Biochemist: The target is a RelE/ParE family toxin from a type II toxin-antitoxin system of Sphaerotilaceae, possibly just one domain of it. The binder is a nanobody, numbered sequentially rather than by an antibody scheme.

Target sequence: MRARWTREARAQLKHQVHYLAERNRQAADRLYLDAHAAADLIARHPEFGRPIDPRVREWGIGREKRYLLRYVPKALVVDIVEFWHTAQERSLPA

Starting nanobody: QVQLVESGGGLVQAGGSLRLSCAASGSTLSNYSMGWYRQAPGKQRELVAAIFLAGSAFYADSVKGRFTLSRDNAKNTVYLQMNSLKPEDTAVYYCNVLGSDEYWGQGTQVTVSS

In silico complex, binder last:
């Protein structure tokens, strides 16, 4: 099974990497690589993420799970549908 | 070509501790997310822990709170500290680049007696 990033999720990742790069280029590079490594891991093990509804699972990136990756397992691919920083979503219901 | 050598396994009584090492040659481990895997007799190889470039770690539920993954970039080595060992942890332990099927070493045997 392979990971497939939606247009929205790719844009969200690029946004977060760019934002972080303005403060710490090295950390931004690590985030980019870790996001793709995580996507590859969950494509091989879709069951590792936490289910948040019948279709969508969630994977935390970072020691404090500062970034979240949401995905939908499908027959031949895992769709990466969302990527965001948890501080931006702290006031919203999970 | 990346070559990975696991060490630090052995026989230990339940409740004991071991520290496994994964040393690399042919590449710099700090450029890769790394995983520790284990395979017990008659079972499939399973991911036990992973460390990402930013330092975040994943632990399987069966080992969370007992195992700690770390890396020493100066020694080009990743470690798995295993505490409160149980007979169920008995397996051959392997390290690899996370998600790779290519760089399996010989592994290191961990045997936990009751």
């Amino acid at each position: 099974m392979r990971a497939r990033w939606t247009r929205e999720a790719r844009a969200q990742l690029k946004h977060q990497v760019h934002y972080l790069a303005e403060r710490n280029r090295q950390a931004a590079d690590r985030l980019y690589l870790d996001a793709h490594a995580a996507a590859d891991l969950i494509a091989r093990h879709p069951e590792f993420g936490r289910p948040i509804d019948p279709r969508v699972r969630e994977w935390g990136i970072g020691r404090e799970k500062r970034y979240l990756l949401r995905y939908v397992p499908k027959a031949l691919v895992v769709d990466i549908v969302e990527f965001w920083h948890t501080a931006q979503e702290r006031s919203l219901p999970a | 070509q990346v070559q990975l050598v696991e060490s630090g396994g052995g026989l230990v009584q339940a409740g004991g501790s071991l520290r496994l090492s994964c040393a690399a040659s042919g590449s710099t481990l700090s450029n890769y997310s790394m995983g520790w895997y284990r395979q017990a007799p008659g079972k499939q190889r399973e991911l036990v822990a992973a460390i990402f470039l930013a330092g975040s770690a994943f632990y399987a539920d069966s080992v969370k709170g007992r195992f700690t993954l770390s890396r020493d970039n100066a020694k080009n080595t990743v470690y798995l500290q295993m505490n409160s060992l149980k007979p169920e942890d008995t397996a051959v332990y392997y390290c690899n680049v996370l998600g790779s099927d290519e760089y399996w070493g010989q592994g290191t045997q961990v045997t936990v007696s009751s």

Where is the site?

Structural biologist: It follows a helical stretch of the target from Ala27 to Arg44, and includes the loop residues His45 and Phe48, the strand residues Trp59 and Gly60, and the loop around Gly62. Every structure here is predicted, and every effect rests on a model's rating of the interface, with nothing measured.

Biochemist: The first candidate mutates the binder with Ser33Asp in CDR1 and Leu53Val in CDR2. What happens?

Structural biologist: Ser33 hydrogen-bonds to target Asp34. Leu53 lies against target Arg30, Leu33 and Asp34, and its backbone also bonds to Asp34. The candidate ranks worse than the start, with no reliable placement. Facing one aspartate with another is probably unfavorable, and valine may be too short.

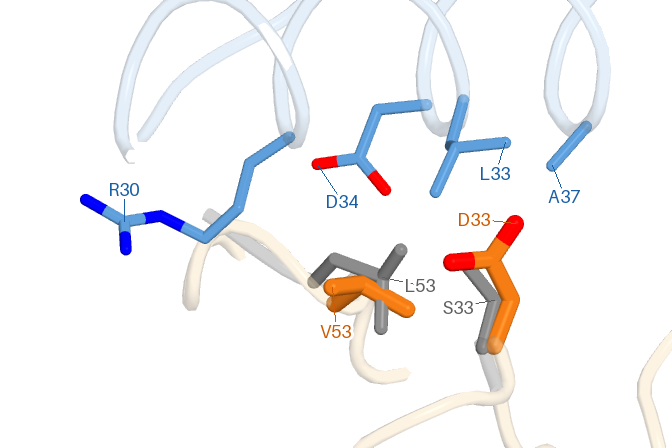
Ser33Asp and Leu53Val overlaid on the earlier pose near target Arg30, Leu33 and Asp34, with old side chains gray, new ones orange and target residues blue. Each close-up shows one of several predicted models, with close polar atoms joined by dashes; some don't hold up in repeat predictions, and the text doesn't count them.

Biochemist: What about Phe58Tyr in CDR2 with Gly99Tyr in CDR3?

Structural biologist: Phe58 rests on the target's Phe48 and Trp59, while Gly99 grazes its Arg44. Predicted binding is worse, and the pose is uncertain. A hydroxyl may not suit that aromatic patch, or a ring may not fit where glycine was.

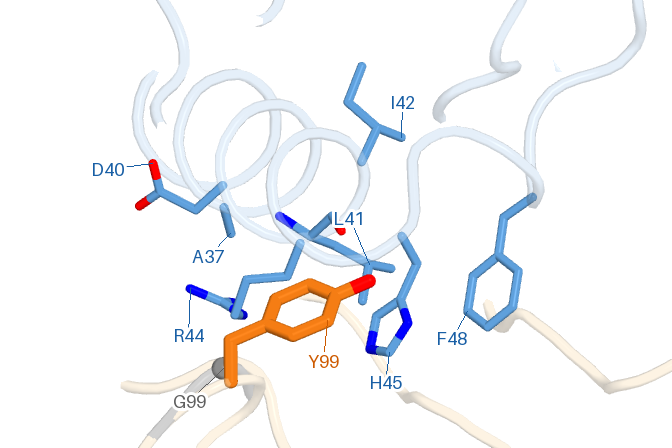
Gly99Tyr overlaid on the earlier pose near target Asp40, Leu41 and Arg44.

Biochemist: And Leu53Ile with its neighbor Ala54Leu?

Structural biologist: Leu53 covers target Arg30, Leu33 and Asp34, whereas Ala54 offers just a backbone hydrogen bond to Asp34. This ranks better and becomes the running best. Ile53 keeps leucine's contacts, both backbone bonds survive, and Leu54 reaches target Arg30, Leu31, Asp34 and Gly62. The added nonpolar packing is a plausible reason, though the mutations aren't separated.

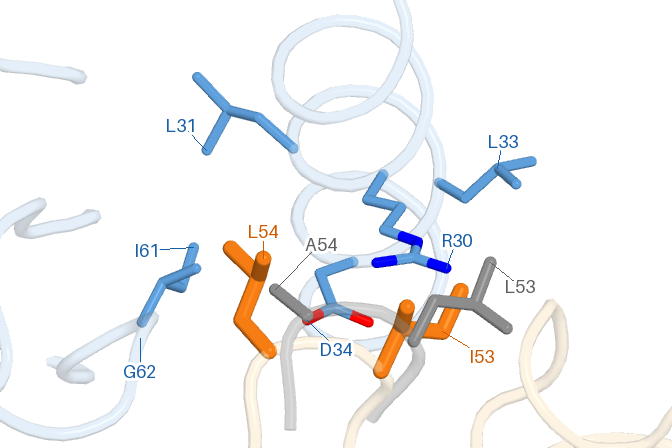
Leu53Ile and Ala54Leu beside target Arg30, Leu31, Leu33, Asp34 and Gly62.

Biochemist: How do Leu98Ile and Asp101Leu in CDR3 fare?

Structural biologist: In the running best, Leu98 only brushes target Ala37, and Asp101 forms a salt bridge with target Arg44. The pair is predicted to bind better, so both carry forward. Ile98 settles onto target Ala37 and Leu41. Leu101 hardly meets Arg44, and binder Leu54 loses its packing on target Arg30. Perhaps a snugger hydrophobic fit outweighs the salt bridge, since such bridges often contribute little when exposed to water.

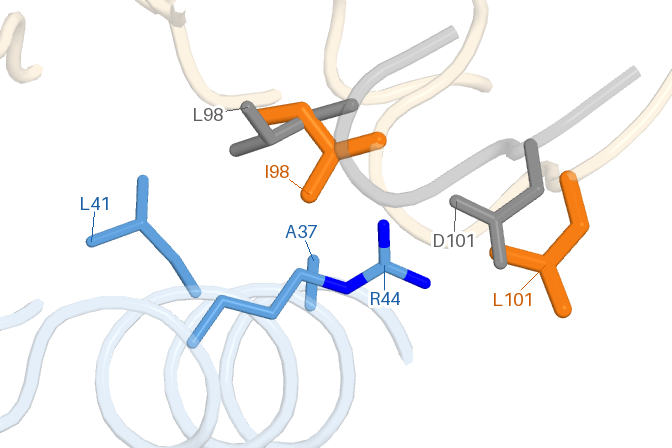
Leu98Ile and Asp101Leu with target Ala37, Leu41 and Arg44.

Biochemist: Suppose we take Ser33Glu and Leu54Trp.

Structural biologist: Ser33 bonds to target Asp34, and Leu54 sits against target Leu31, Asp34 and Gly62. The result ranks far worse, without a dependable pose. Glutamate could repel Asp34, and tryptophan could overfill the space between helix and loop.

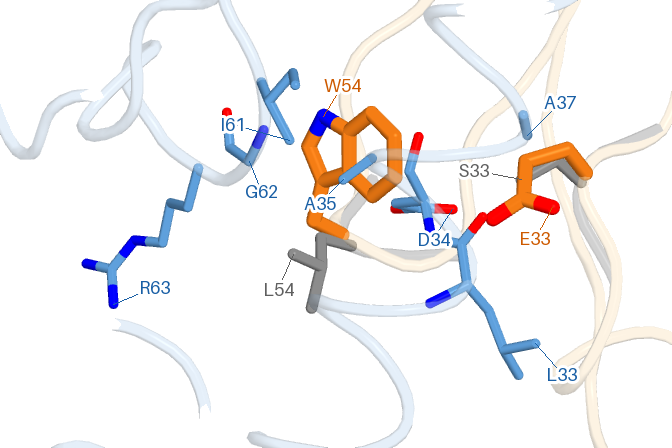
Ser33Glu and Leu54Trp overlaid on the earlier pose near target Asp34, Gly62 and Arg63.

Biochemist: What comes of Ser30Arg in CDR1 with Phe58Tyr?

Structural biologist: Binder Ser30 lightly touches target Arg30, and Phe58 lies on target Phe48 and Trp59. This candidate is predicted to bind far worse. Tyr58 keeps those aromatic partners, and the binder even adds packing, from Leu47 to target Phe48 and from Leu54 to target Arg30. But the new arginine sits close to target Arg30, so repulsion is the likelier cause, although the hydroxyl may also cost something.

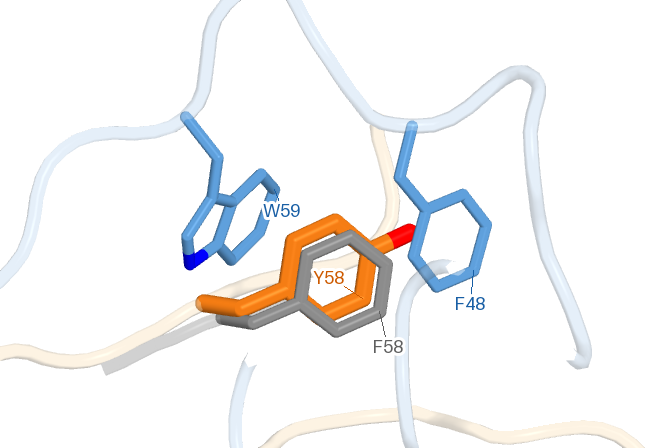
Phe58Tyr with target Phe48 and Trp59.

Biochemist: And Ala50Ile with Ser56Thr, both in CDR2?

Structural biologist: Ala50 just reaches target Leu41, and Ser56 skims target Gly62. It ranks far worse, and the model cannot place it with confidence. Both replacements branch next to the backbone, so crowding is possible. A light contact need not mean spare room.

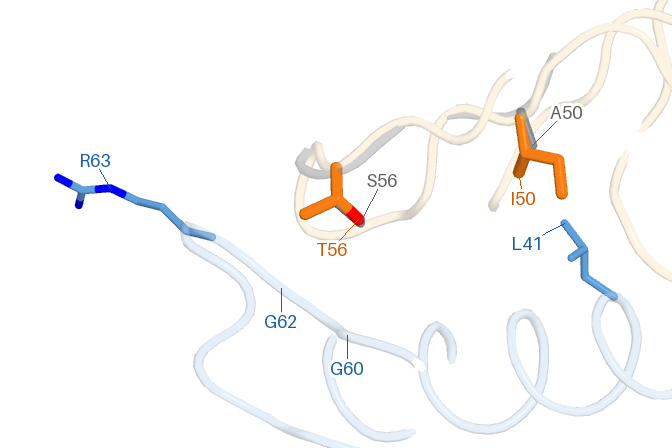
Ala50Ile and Ser56Thr overlaid on the earlier pose near target Leu41, Gly60 and Gly62.

Biochemist: What does Ser33His do alongside Gly99Tyr?

Structural biologist: Ser33 has its hydrogen bond to target Asp34, and Gly99 passes close to target Asp40 and Arg44. Predicted binding is far worse, with no clear pose. Each mutation puts a ring where a tiny residue faces the helix, which may hold the surfaces apart.

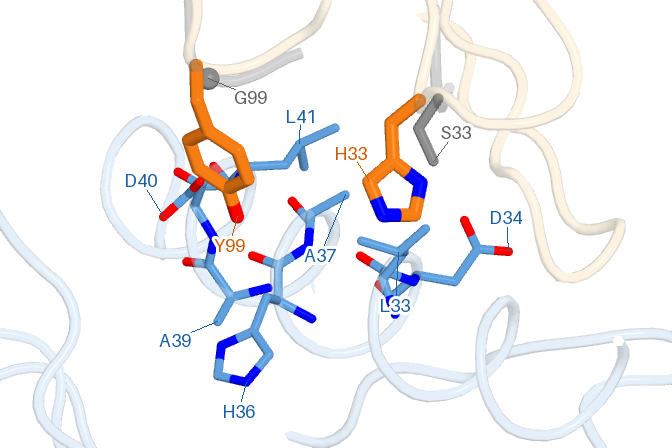
Ser33His and Gly99Tyr overlaid on the earlier pose near target Asp34, Ala37 and Asp40.

Biochemist: How about Ile98Asp and Ser100Asn in CDR3?

Structural biologist: Ile98 covers target Ala37 and Leu41, while Ser100 has no consistent partner. The pair ranks far worse and finds no convincing position. I suspect the aspartate, because burying a charge against nonpolar side chains is costly.

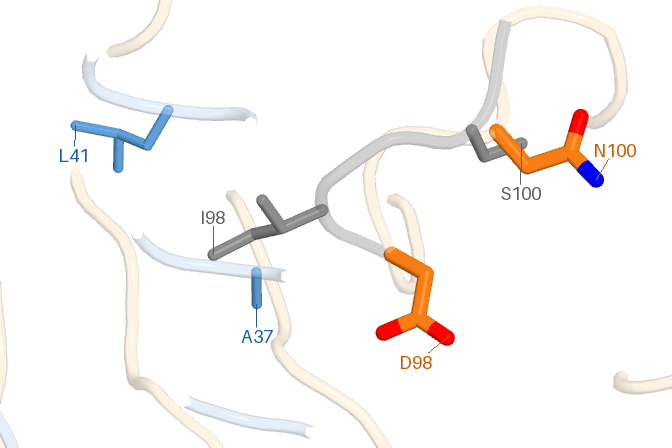
Ile98Asp and Ser100Asn overlaid on the earlier pose near target Ala37 and Leu41.

Biochemist: And Ala50Thr with Leu101Asp, which restores the starting aspartate?

Structural biologist: Both old contacts are faint, Ala50 with target Leu41 and Leu101 with target Arg44. This is predicted to bind far worse, and its placement is unreliable. Earlier designs dock with Asp101, which casts suspicion on threonine, a larger and more polar neighbor for Leu41. The reversion may contribute too.

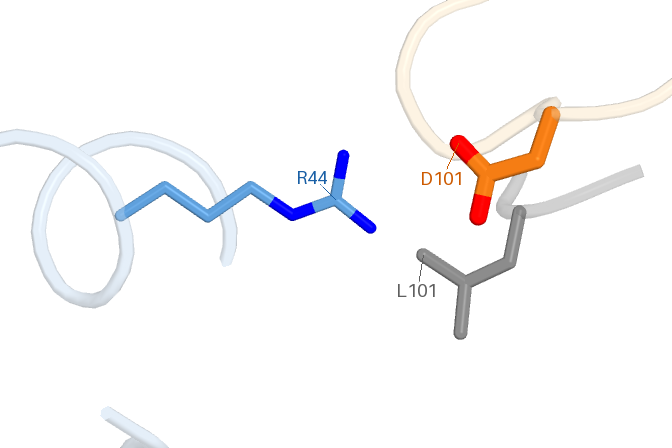
Leu101Asp beside target Arg44.

Biochemist: What if the mutations are Ile98Thr and Leu101Lys?

Structural biologist: Ile98 is seated on target Ala37 and Leu41, and Leu101 grazes target Arg44. The candidate ranks worse. Thr98 retains only a light touch on that patch, and Lys101 makes no lasting contact. Threonine branches like isoleucine but offers less nonpolar surface, and lysine may be pushed away by Arg44.

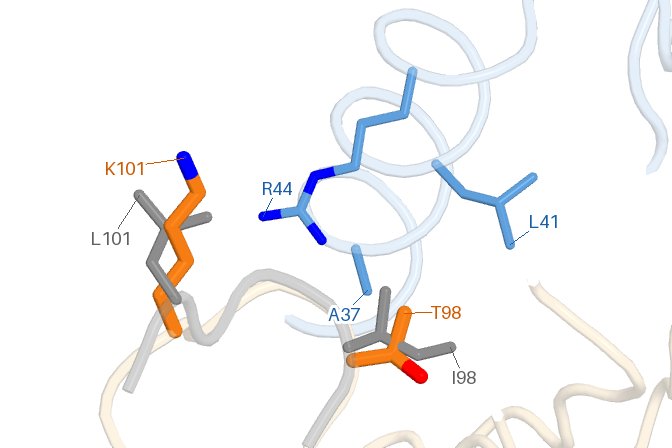
Ile98Thr and Leu101Lys with target Ala37, Leu41 and Arg44.

Biochemist: Where do Ser30Met and Ser33Asn come out?

Structural biologist: Binder Ser30 brushes target Arg30, and Ser33 bonds to target Asp34. They rank far worse, leaving the pose in doubt. Asparagine can hydrogen-bond and has no charge, so if position 33 is responsible, size may be the problem.

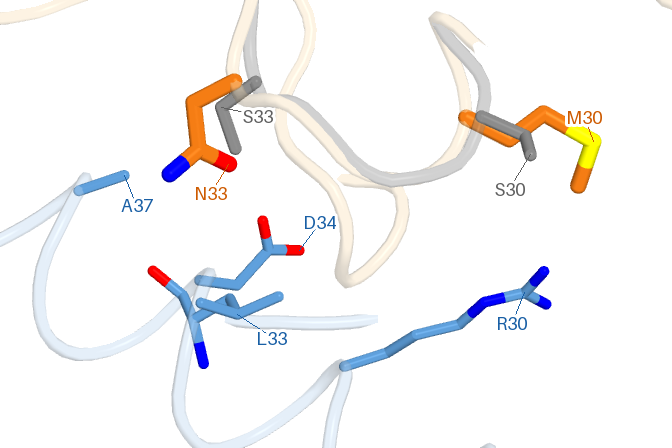
Ser30Met and Ser33Asn overlaid on the earlier pose near target Arg30 and Asp34.

Biochemist: And Asn31Asp in CDR1 with Ile53Tyr?

Structural biologist: Asn31 lightly contacts target Arg30 and Leu33. Ile53 fits against those residues and Asp34, to which its backbone bonds. The prediction is for far worse binding, with no trustworthy pose. Tyrosine may be too large for that spot, and the new acid may sit poorly near Leu33.

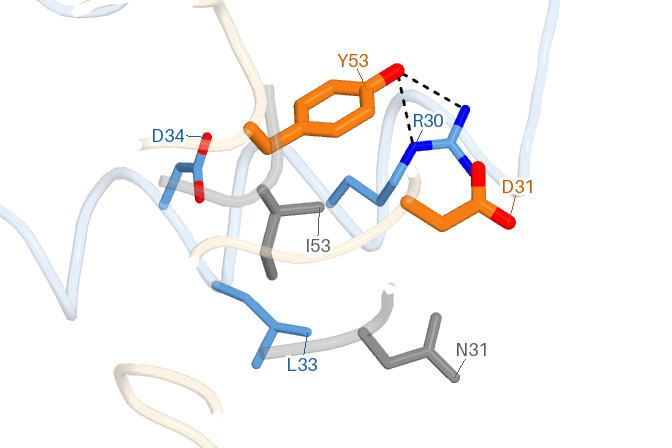
Asn31Asp and Ile53Tyr with target Arg30, Leu33 and Asp34.

Biochemist: What about Ser30Glu and Ser33Ala?

Structural biologist: Again, binder Ser30 only skims target Arg30, and Ser33 hydrogen-bonds to target Asp34. This ranks far better and is the new running best. Glu30 forms a salt bridge with Arg30, while Ala33 gives up the hydrogen bond and lightly touches target Asp34 and Ala37. Binder Leu54 shifts its packing from Asp34 to Arg30. Opposite charges probably help, which fits the poor result with arginine at position 30. Position 33 seems to need smallness more than a hydroxyl, though I can't divide the credit.

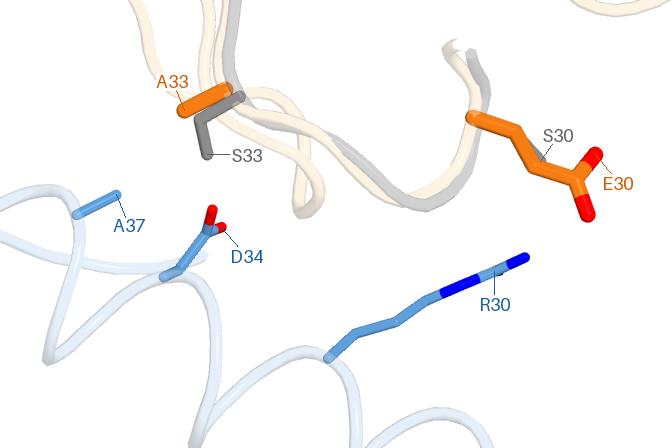
Ser30Glu and Ser33Ala with target Arg30, Asp34 and Ala37.

Biochemist: How do Phe52Tyr in CDR2 and Gly99Glu compare with that?

Structural biologist: Phe52 nestles among target Asp34, Ala37, Ala38, Leu41 and Trp59, and Gly99 grazes target Asp40 and Arg44. The candidate is predicted to bind far worse and lacks a settled pose. The hydroxyl may be buried without a partner, and glutamate may crowd the helix or repel Asp40.

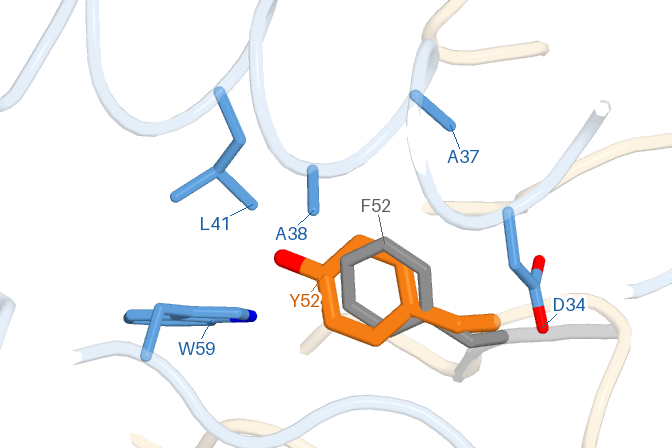
Phe52Tyr overlaid on the earlier pose near target Ala37, Ala38, Leu41 and Trp59.

Biochemist: And Ser56Asn with Phe58Thr?

Structural biologist: Ser56 is in slight contact with target Gly60 and Gly62, and Phe58 spans target Phe48 and Trp59. Together they rank worse. Asn56 lies against Gly62 and hydrogen-bonds to the backbone of both glycines, but Thr58 keeps only Trp59. The lost aromatic packing seems to outweigh the new bonds.

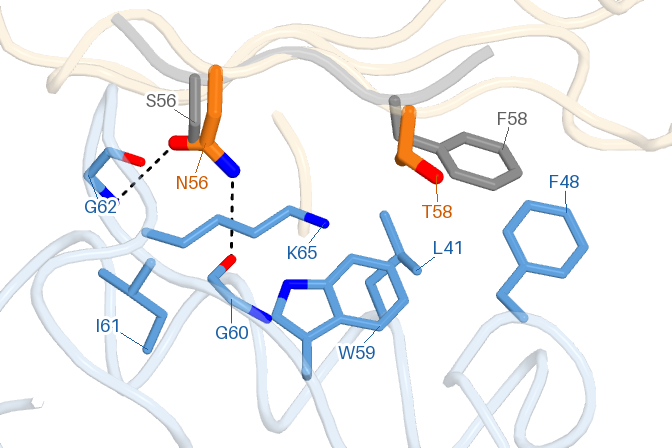
Ser56Asn and Phe58Thr with target Phe48, Trp59, Gly60 and Gly62.

Biochemist: What follows from Ala50Tyr and Ile53Lys?

Structural biologist: Ala50 hardly touches target Leu41, while Ile53 rests on target Arg30, Leu33 and Asp34. Binding is predicted to be far worse. Tyr50 does press on Leu41, and Lys53 keeps the backbone bond to Asp34, but packs only against Arg30. Elsewhere, binder Tyr37 gains hydrogen bonds to target Arg44 and His45, and Asn31 gains packing on target Leu33. However, Glu30 and Asn31 lose their salt bridge and hydrogen bond to target Arg30, and Phe52 leaves target Trp59. The larger ring may shift the binder, while lysine brings like charge to Arg30.

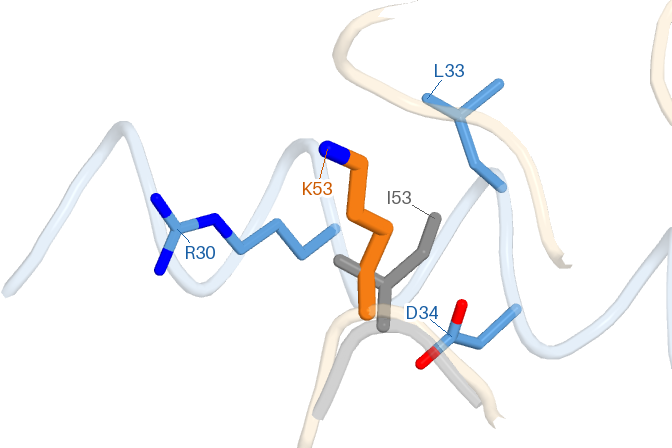
Ile53Lys with target Arg30, Leu33 and Asp34.

Biochemist: And Ile53Lys paired with Phe52Asp?

Structural biologist: Phe52 fills the space between the target's helix and Trp59, and Ile53 covers target Arg30, Leu33 and Asp34. This ranks far worse, with no credible docking. Both hydrophobic side chains become charged, and Asp52 would face target Asp34, so lost packing and repulsion probably combine.

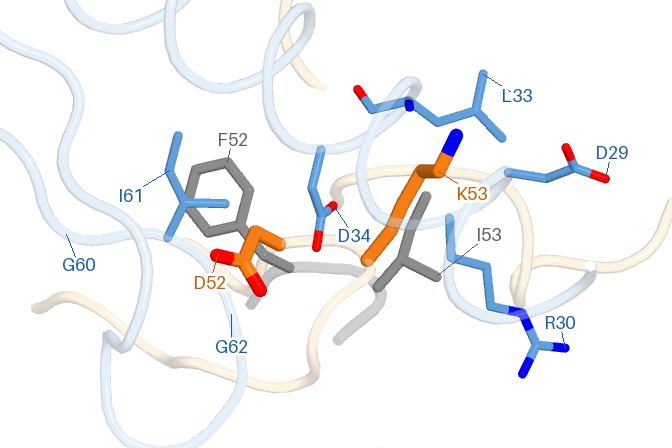
Phe52Asp and Ile53Lys overlaid on the earlier pose near target Arg30, Leu33 and Asp34.

Biochemist: Which design is best overall?

Structural biologist: The one carrying Ser30Glu, Ser33Ala, Leu53Ile, Ala54Leu, Leu98Ile and Asp101Leu. It ranks far better than the start, and its interface is predicted with confidence.

Final nanobody: QVQLVESGGGLVQAGGSLRLSCAASGSTLENYAMGWYRQAPGKQRELVAAIFILGSAFYADSVKGRFTLSRDNAKNTVYLQMNSLKPEDTAVYYCNVIGSLEYWGQGTQVTVSS

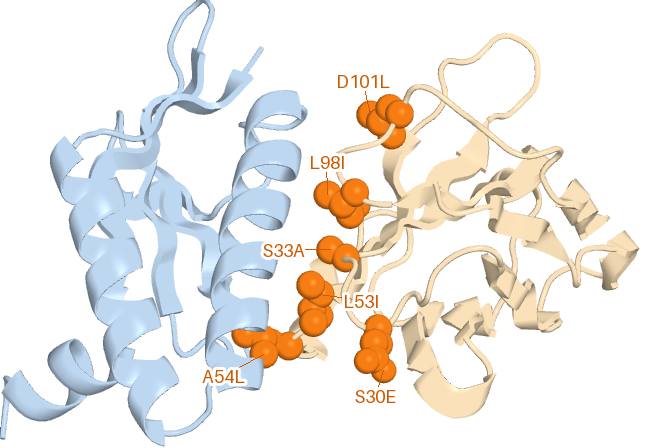
The whole final complex, with the target pale blue, the binder pale orange and side chains that differ from the start as orange spheres.

Biochemist: So what does this target want from a binder?

Structural biologist: The predictions favor a hydrophobic center with a matched charge at its edge. Binder Phe52 lies among target Ala37, Ala38, Leu41 and Trp59, and Phe58 covers target Phe48 and Trp59. Framework Leu47 meets target Leu41, His45 and Phe48, while Ile98 caps target Ala37 and Leu41. Aliphatic side chains suit positions 53 and 54, whose backbones bond to target Asp34. At the edges, Glu30 and Asn31 engage target Arg30, and Leu101 rests on target Arg44 without needing a salt bridge.

The predictions also favor keeping binder positions 33, 50 and 99 small. They argue against positive charge near target Arg30, acidic side chains facing target Asp34, large rings at 53 or 54, and polar replacements at 52, 58 or 98. Because the mutations come in pairs, these preferences are inferences, firmest where several candidates agree.